# Side-chain changes in a minibinder against a DUF4367 domain

A glycine, with no side chain to shield its backbone, lies just past the end of a strand in the DUF4367 domain-containing protein from Eubacteriales. That strand and a neighbouring helix form the site addressed here by a 64-residue minibinder. All structures and binding effects below are computational estimates that experiments have yet to confirm.

Target sequence: MVLMTTLSLPIALAQQGTAIGLPSPIFEATAEEAAKASGTFGAKLPEGAMDISYSYIKGKDRPVIFQVIFTWEEAKCSIRVFKGTQIEDLSGMFYPWAYDEEITIGVYPSHVMYNEGEVGVVIWYDEHNELVYNASIEGDVTLEKLMDLAIVNTK

Starting binder sequence: QKKIYFPGLTKEAFEKVLKKHGFSVDDFEVIFLDKLIIINMEKKKIDKKTKKSLILDLANSMKN

The predicted pose of the binder on its target:
């Protein structure tokens, strides 16, 4: 069933601030269905992830996005995965960032952006598989927590 | 100048890989955080091939 009433909107859409435009349709799914729809391997979750919800997002003129939303470390988190050939921020988080750096995580070109204790995003690009990952934490974010989300998905 | 982050890399594994490639911690700017090592390799001039080999070996030593 396709929920077009937006009640199942992910944290990332709510985090677009006051500029609520027309959200991309979000389809509730199993992990396997979302991975298939997006053409990705999905995402692995850290130990202790709770309230896990999978979906995929179909937007105009962009790739289908695998999405998992979960609670972890008492914060709302999401991991989005989509086909791509470069770092791209499709997290839906639009903030002035106190920390905002291009980095490398292991062998992956990456971008980390966060406001300590509030909200953060880490993006990494898997060139071999042509996959882009956006991991987000809304809550008591630290650099180490963002890296924990990245490491479970980079091995 | 990009910092290279190695989450899930222990100090012991990091030092062992550096030694294997002929380096020590003192050759680089290194920050040790809880379960995360951040390195800036600009301090020491290293040829591209050696740098790539070292980074790959460090990345393969990460554990989640």
């Amino acid at each position: 069933m396709v929920l077009m009433t937006t009640l199942s909107l992910p944290i990332a859409l709510a985090q677009q601030g006051t500029a609520i435009g027309l959200p991309s349709p979000i389809f509730e799914a199993t992990a396997e269905e979302a991975a298939k729809a997006s053409g990705t391997f999905g995402a692995k979750l850290p130990e202790g992830a709770m309230d896990i919800s999978y979906s995929y997002i179909k937007g105009k003129d962009r790739p289908v996005i695998f999405q998992v939303i979960f609670t972890w470390e008492e914060a709302k988190c999401s991991i989005r995965v989509f086909k791509g050939t470069q770092i791209e921020d499709l997290s839906g988080m639009f903030y002035p960032w106190a920390y905002d750096e291009e980095i490398t995580i292991g062998v992956y070109p990456s971008h980390v952006m966060y406001n300590e204790g509030e909200v953060g995003v880490v993006i990494w690009y898997d060139e071999h598989n042509e996959l882009v990952y956006n991991a987000s934490i809304e809550g008591d974010v630290t650099l180490e927590k963002l890296m924990d989300l990245a490491i479970v998905n980079t091995k | 100048q990009k910092k290279i982050y190695f989450p899930g890399l222990t100090k012991e594994a990091f030092e062992k890989v550096l030694k294997k490639h002929g380096f020590s911690v003192d050759d680089f700017e290194v920050i040790f955080l809880d379960k995360l090592i951040i390195i800036n390799m600009e301090k020491k001039k290293i040829d591209k091939k050696t740098k790539k080999s070292l980074i790959l070996d460090l990345a393969n030593s990460m554990k989640n």

The target contributes the strand from Glu101 to Ile105, the loop residues Gly106 and Val107, and a helix running through Leu143, Met147 and Ile151 towards Lys155. Throughout, residues numbered 99 or higher are the target's, and those up to 64 are the binder's. Each design is made from the best one so far, called the parent, and compared with it.

## The edge of the target helix

The first design is Leu33Lys/Asp47Ser/Ser61Asn/Lys63Val. Leu33, on the binder's second strand, only grazes Leu143 and Glu144. Lys63 brushes Ile151, while Asp47 and Ser61 have no lasting contact with the target. The predicted effect is positive, and this design becomes the parent. Lys33 lies against Leu143 and forms a salt bridge with Glu144, whereas the other positions gain nothing. Lysine's hydrocarbon stem and charged tip suit this mixed surface and plausibly explain the gain, although the change is not tested alone.

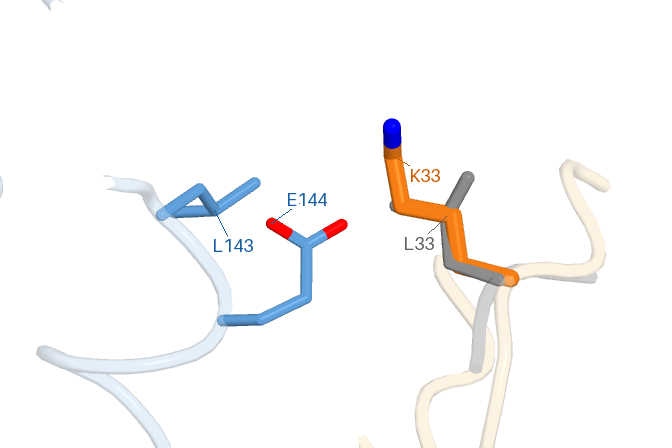
Leu33Lys beside target Leu143 and Glu144, with the old side chain in gray, the new one in orange and target residues in blue. In every panel, a dashed line is a polar contact in that particular model; the description keeps to bonds found in a majority of the models.

## The glycine loop and the hydrophobic patch

Phe6Leu/Met62Arg replaces two residues that rest against Gly106, one from the binder's first strand and one from its C-terminal loop. The modelled interaction gets much weaker. Leu6 hardly reaches the glycine, and Arg62 moves to Ile151 and hydrogen-bonds with Thr154. Ile55 now meets Gly106, but Ala59 leaves it and Ile4 loses Thr104. The new polar bonds apparently cannot make up for the rearranged packing around the glycine.

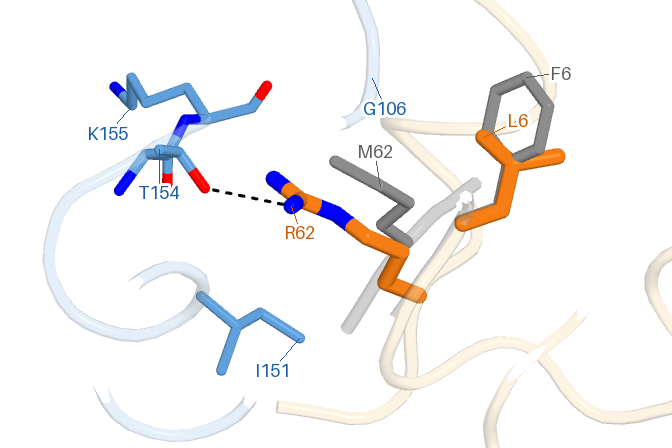
Met62Arg and Phe6Leu with target Gly106, Ile151, Thr154 and Lys155.

In Tyr5Leu/Met62Trp, the methionine over Gly106 is exchanged together with a tyrosine on the first strand. Tyr5 lies among Ile103, Ile105, Leu143 and Met147, a hydrophobic patch between the target's strand and helix, and its backbone hydrogen-bonds to Thr104 and Gly106. The pair is predicted to be very harmful. Leu5 keeps the backbone bonds but no longer reaches Ile105. Trp62 contacts Ile105 and Gly106, Leu56 meets Val107, and Ala59 loses the glycine. Leucine may fill the patch less well than a ring, or the bulky tryptophan may displace the binder's second helix.

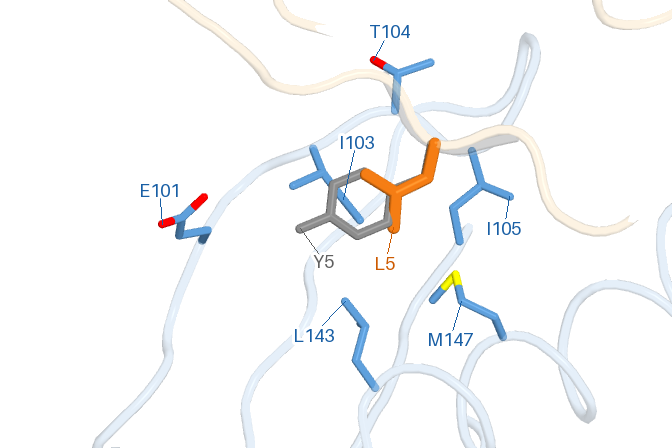
Tyr5Leu with target Ile103, Thr104, Ile105, Leu143 and Met147.

Leu36Arg alters a single residue on the third strand, where leucine sits against Leu143 and Met147. It is predicted to weaken binding severely, and the binder can no longer be placed reliably on the target. A long, charged side chain is probably a poor partner for these nonpolar residues, even with Glu144 nearby.

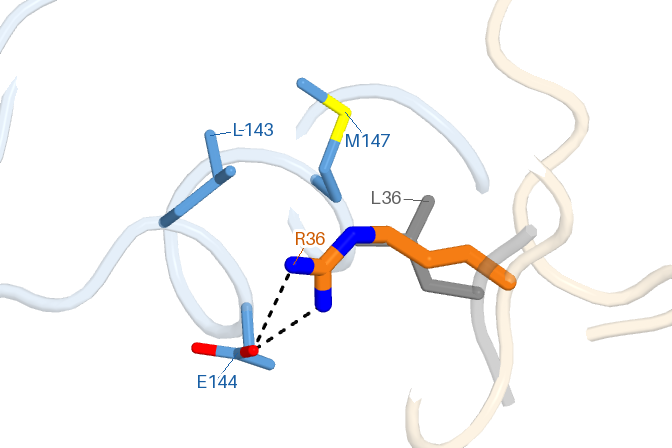
Leu36Arg with target Leu143, Glu144 and Met147.

Tyr5His/Pro7Leu changes both the tyrosine in the patch and the proline that covers Ile105, Met147 and Ile151. The predicted effect is strongly negative. The binding arrangement becomes uncertain, so new contacts cannot be assigned. Histidine is smaller and more polar than tyrosine, and leucine lacks proline's compact, backbone-constraining ring. Either difference could spoil the fit.

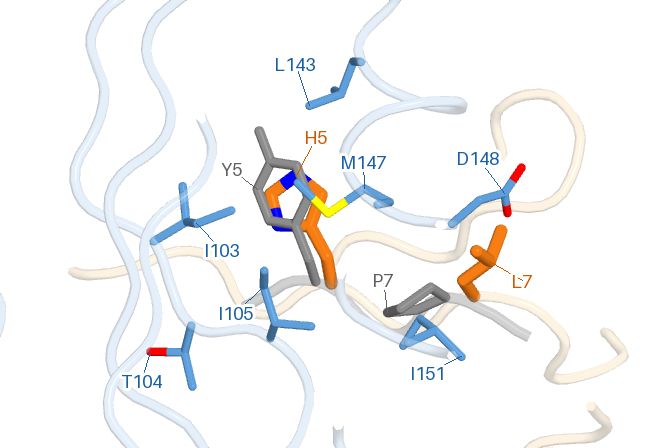
Tyr5His and Pro7Leu with target Ile103, Ile105, Leu143, Met147 and Ile151.

The next design, Lys2Gly/Pro7Asn, replaces the same proline and an N-terminal lysine that forms a salt bridge with Glu102. Binding is predicted to weaken sharply, with no dependable model of the complex. Glycine cannot make the salt bridge, and asparagine would bring a polar amide to a nonpolar surface, but the two costs cannot be separated.

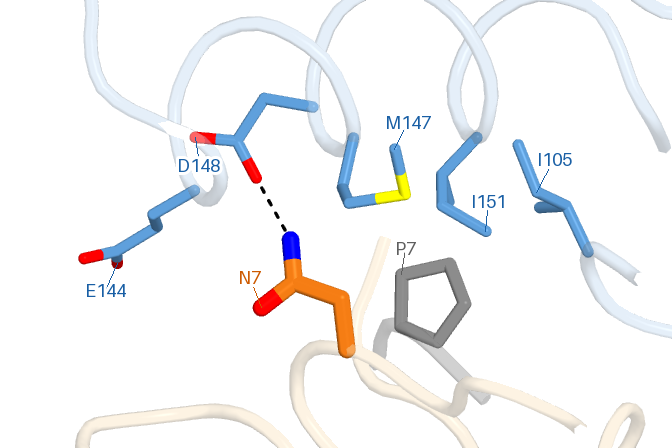
Pro7Asn with target Ile105, Met147 and Ile151.

Tyr5Phe/Ala59Met removes the hydroxyl from the ring in the patch and enlarges an alanine that faces Gly106 from the second helix. This combination is predicted to be harmless but brings no clear gain, so the parent stays. Phe5 preserves the tyrosine's hydrophobic contacts and backbone bonds. Met59 extends across Gly106, Val107 and Tyr108; Ile4, Ile55 and Leu56 also reach that loop, while Met62 leaves the glycine. The ring seems to matter more than its hydroxyl, and the added loop contacts may simply offset what is lost.

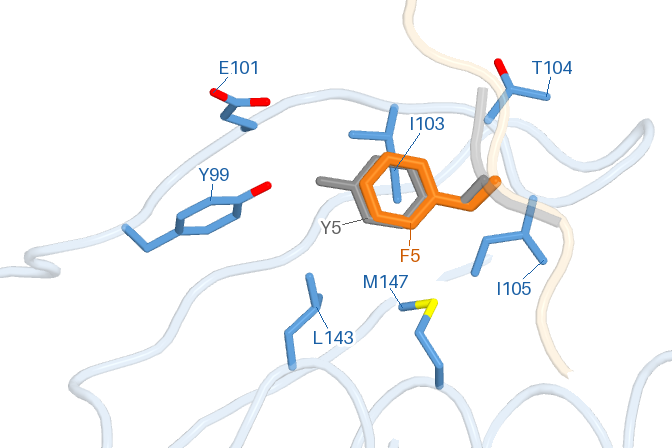
Tyr5Phe with target Tyr99, Ile103, Ile105, Leu143 and Met147.

## The termini and the strands

Lys3Trp/Asn64Phe puts aromatic residues near both ends of the binder. Lys3 makes a backbone hydrogen bond to Thr104, and Asn64 lies against Val152. The modelled interaction becomes far weaker. Trp3 loses the backbone bond and only skims Ile103 and Thr104, although Gln1 gains a backbone bond to Glu102. Phe64 shifts to Ile151 and Lys155. Disturbed pairing of the binder and target strands is one likely cause, and the altered C-terminus may contribute.

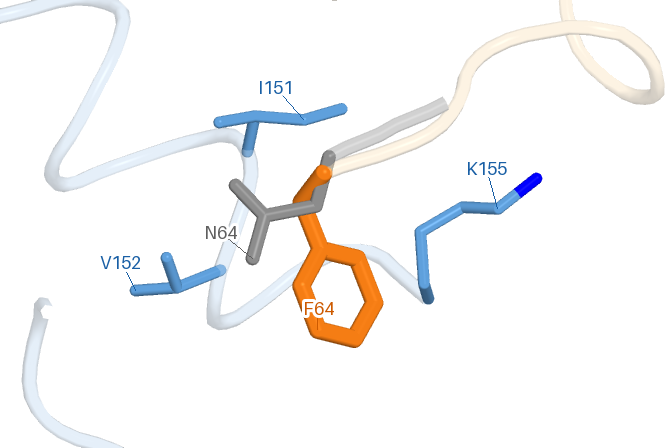
Asn64Phe with target Ile151, Val152 and Lys155.

Four changes come together in Ile4Leu/Gly8Ser/Leu36Tyr/Asn64Phe. In the parent, Ile4 contacts Thr104, Gly8 lightly touches Ile151, Leu36 spans Leu143 and Met147, and Asn64 meets Val152. The predicted effect is large and negative. Leu4 and Ser8 keep much the same contacts, Phe64 again moves to Ile151 and Lys155, and Tyr36 retains Met147 but loses Leu143. A new salt bridge between Lys35 and Asp148 is not enough to compensate. Tyrosine may be the wrong shape for position 36, though Phe64 is also suspect because it appears in the previous design too.

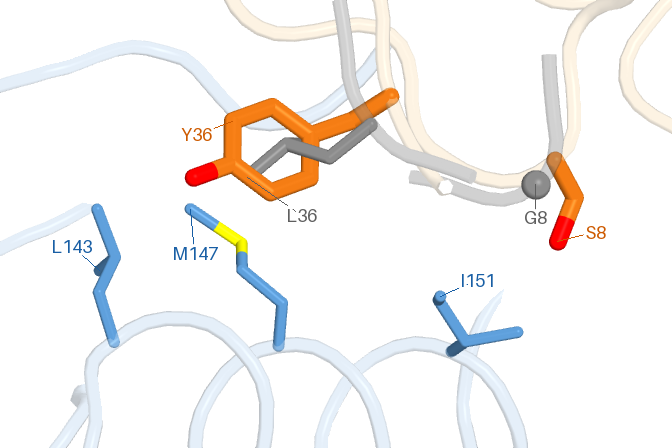
Leu36Tyr and Gly8Ser with target Leu143, Met147 and Ile151.

Lys3Thr/Tyr5Phe/Pro7Tyr/Val63Thr involves the backbone partner of Thr104, the ring in the patch, the proline over Ile105, Met147 and Ile151, and a valine at the fringe of Ile151. Together the changes are predicted to be highly harmful, and the binder finds no well-defined position. Since Phe5 is tolerated in an earlier design, the cause probably lies elsewhere. A large tyrosine in the space of Pro7 is the leading candidate.

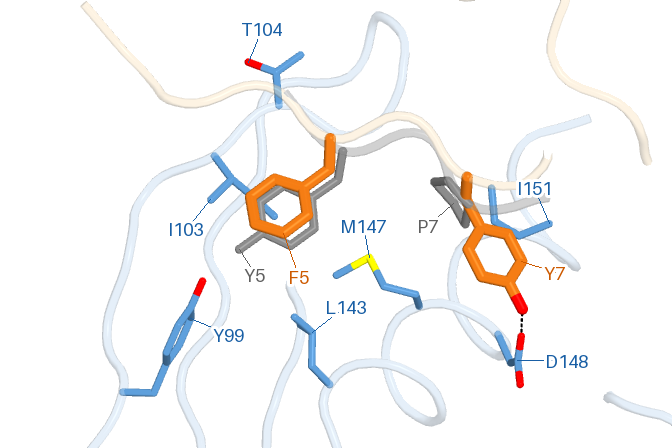
Tyr5Phe and Pro7Tyr with target Ile103, Leu143, Met147 and Ile151.

## The binder's second helix

Leu56Glu/Asn60Asp introduces two acidic residues. Leu56 has only a glancing contact with Val107, and Asn60 has no persistent partner in the parent. The modelled interaction gets stronger, and both changes pass into the new parent. Glu56 remains at the margin of Val107, while the backbone of Asp60 hydrogen-bonds to Lys155, as that of Asn60 does in the starting design. Negative charge near the lysine may help to hold this end of the helix, although no salt bridge is seen.

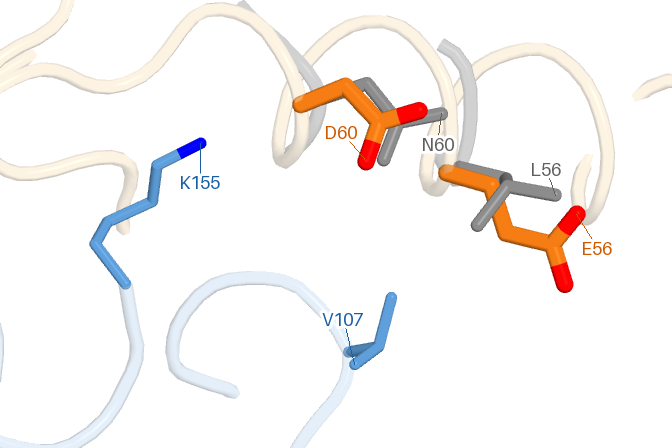
Asn60Asp and Leu56Glu with target Val107 and Lys155.

## The strands and the C-terminal segment

Tyr5Asn/Phe6Tyr/Lys33Gln/Asp34Pro changes the ring in the patch, the ring over Gly106, the lysine paired with Glu144 and an aspartate that just reaches the same glutamate. The set is predicted to weaken binding greatly, and no trustworthy arrangement emerges. Asparagine would leave the patch poorly filled, glutamine cannot form a salt bridge, and proline may distort the turn, so several causes are possible.

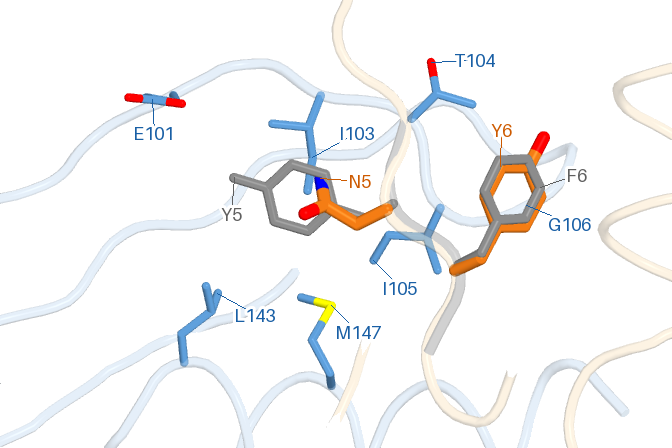
Tyr5Asn and Phe6Tyr, overlaid on the parent's pose, with target Ile103, Ile105, Gly106, Leu143 and Met147.

Ile4Val/Lys33Arg/Leu36Ala/Met62Leu keeps the general chemical class of each residue. The originals contact, in order, Thr104; Glu144; Leu143 and Met147; and Gly106 and Lys155. The modelled interaction gets far weaker, and the binder's placement is again unresolved. Alanine is probably too short to cover Leu143 and Met147, although the other changes may share responsibility.

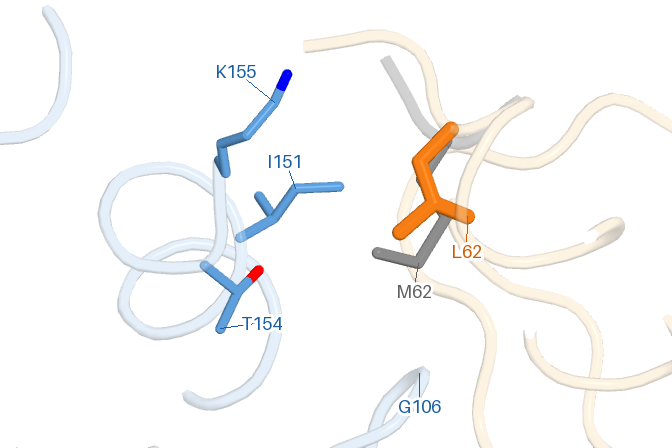
Met62Leu with target Gly106, Ile151, Thr154 and Lys155.

Ala59Gln/Asn61Gln/Met62Gln/Asn64Tyr remodels the C-terminal segment. Ala59 and Met62 both cover Gly106, with Met62 also meeting Lys155; Asn61 has no regular partner, and Asn64 touches Val152. The predicted effect is heavily negative. Gln59 lies against Val107 and hydrogen-bonds to its backbone and to Lys155, which Gln61 grazes. Gln62 moves to Ile151, and Tyr64 to Ile151 and Lys155. Ile55 takes up contact with Gly106 and Val107. As in the design containing Arg62, new hydrogen bonds seem a poor exchange for the original nonpolar cover over the glycine.

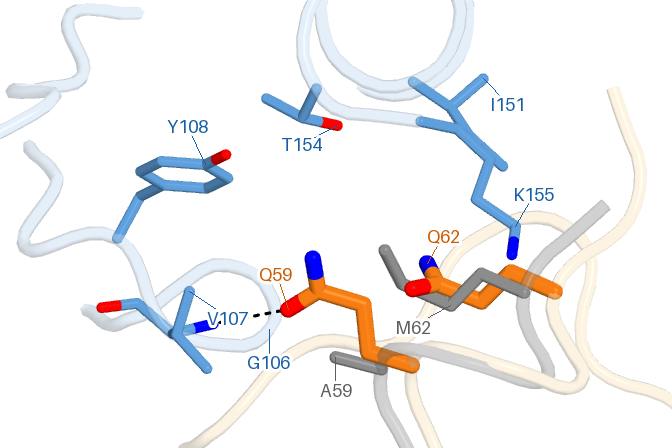
Ala59Gln and Met62Gln with target Gly106, Val107, Ile151 and Lys155.

## The binder's third strand

Leu36Ser puts a small polar residue in place of the leucine against Leu143 and Met147. This change alone is predicted to be very harmful. Ser36 makes no sustained contact with the target, and the salt bridge from Lys33 to Glu144 disappears too. Leucine therefore seems both to cover the patch and to hold the neighbouring strand in position.

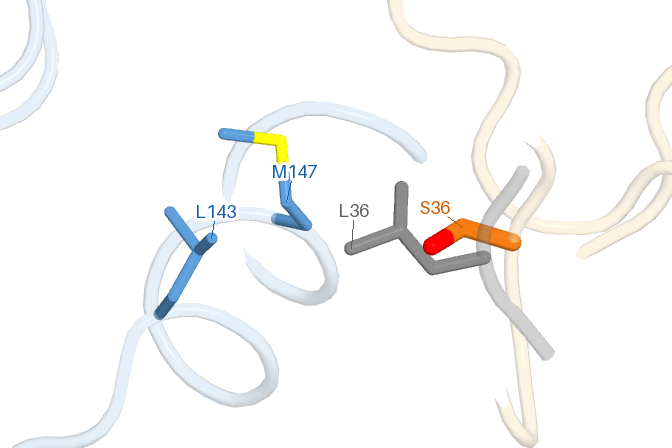
Leu36Ser with target Leu143 and Met147.

Asn40Arg lies further along the same strand, where asparagine has no consistent contact with the target. It is predicted to strengthen binding, and the design replaces the parent. Arg40 also stays clear of the target. At the N-terminus, Lys3 gains contact with Glu101, and Lys2 regains the salt bridge to Glu102 seen in an earlier parent. The effect appears indirect, and the contacts do not reveal how it arises.

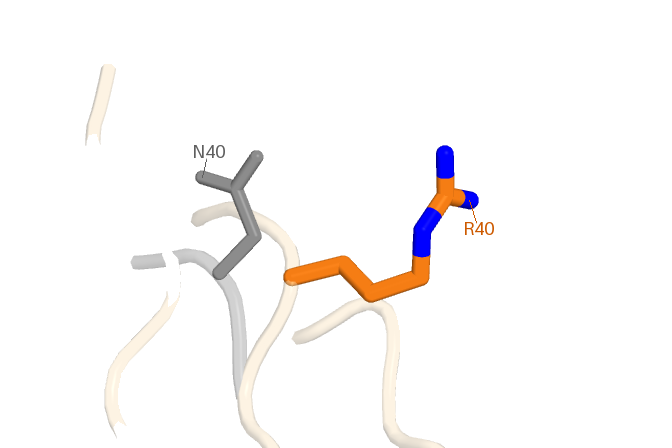
Asn40Arg, with no target residue close enough to be drawn.

## The interface as a whole

The best design carries Leu33Lys/Asn40Arg/Asp47Ser/Leu56Glu/Asn60Asp/Ser61Asn/Lys63Val. Its modelled interaction is much stronger than that of the starting binder, and its interface is predicted with confidence.

Final binder sequence: QKKIYFPGLTKEAFEKVLKKHGFSVDDFEVIFKDKLIIIRMEKKKISKKTKKSLIEDLADNMVN

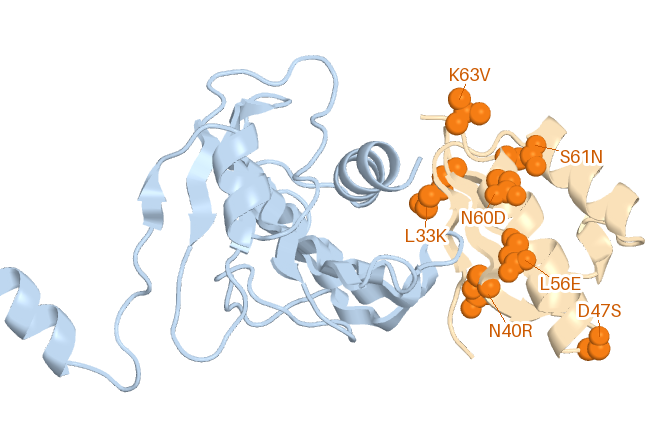
The final complex, with the target in pale blue, the binder in pale orange and side chains that differ from the start as orange spheres.

The predictions favor a binder strand that pairs with the target backbone at Thr104 and Gly106, through positions 3 and 5, beside a closely fitted hydrophobic core. Position 5 suits an aromatic ring among Ile103, Ile105, Leu143 and Met147. The final tyrosine also hydrogen-bonds to Tyr99, although phenylalanine appears acceptable. Leucine at 36 has the most direct support, since arginine and serine are each predicted to be very harmful alone. Compact Pro7 and the nonpolar cover of Phe6, Ala59 and Met62 over Gly106 also appear worth keeping, on evidence from combined changes.

Around this core, the models favor complementary charge: Lys2 and Lys3 towards Glu102 and Glu101, Lys33 towards Glu144, and possibly acidic residues on the second helix near Lys155. They argue against polar, undersized or oversized replacements in the hydrophobic patch, against aromatic residues at position 64 in the combinations tried, and against trading the packing over Gly106 for extra hydrogen bonds.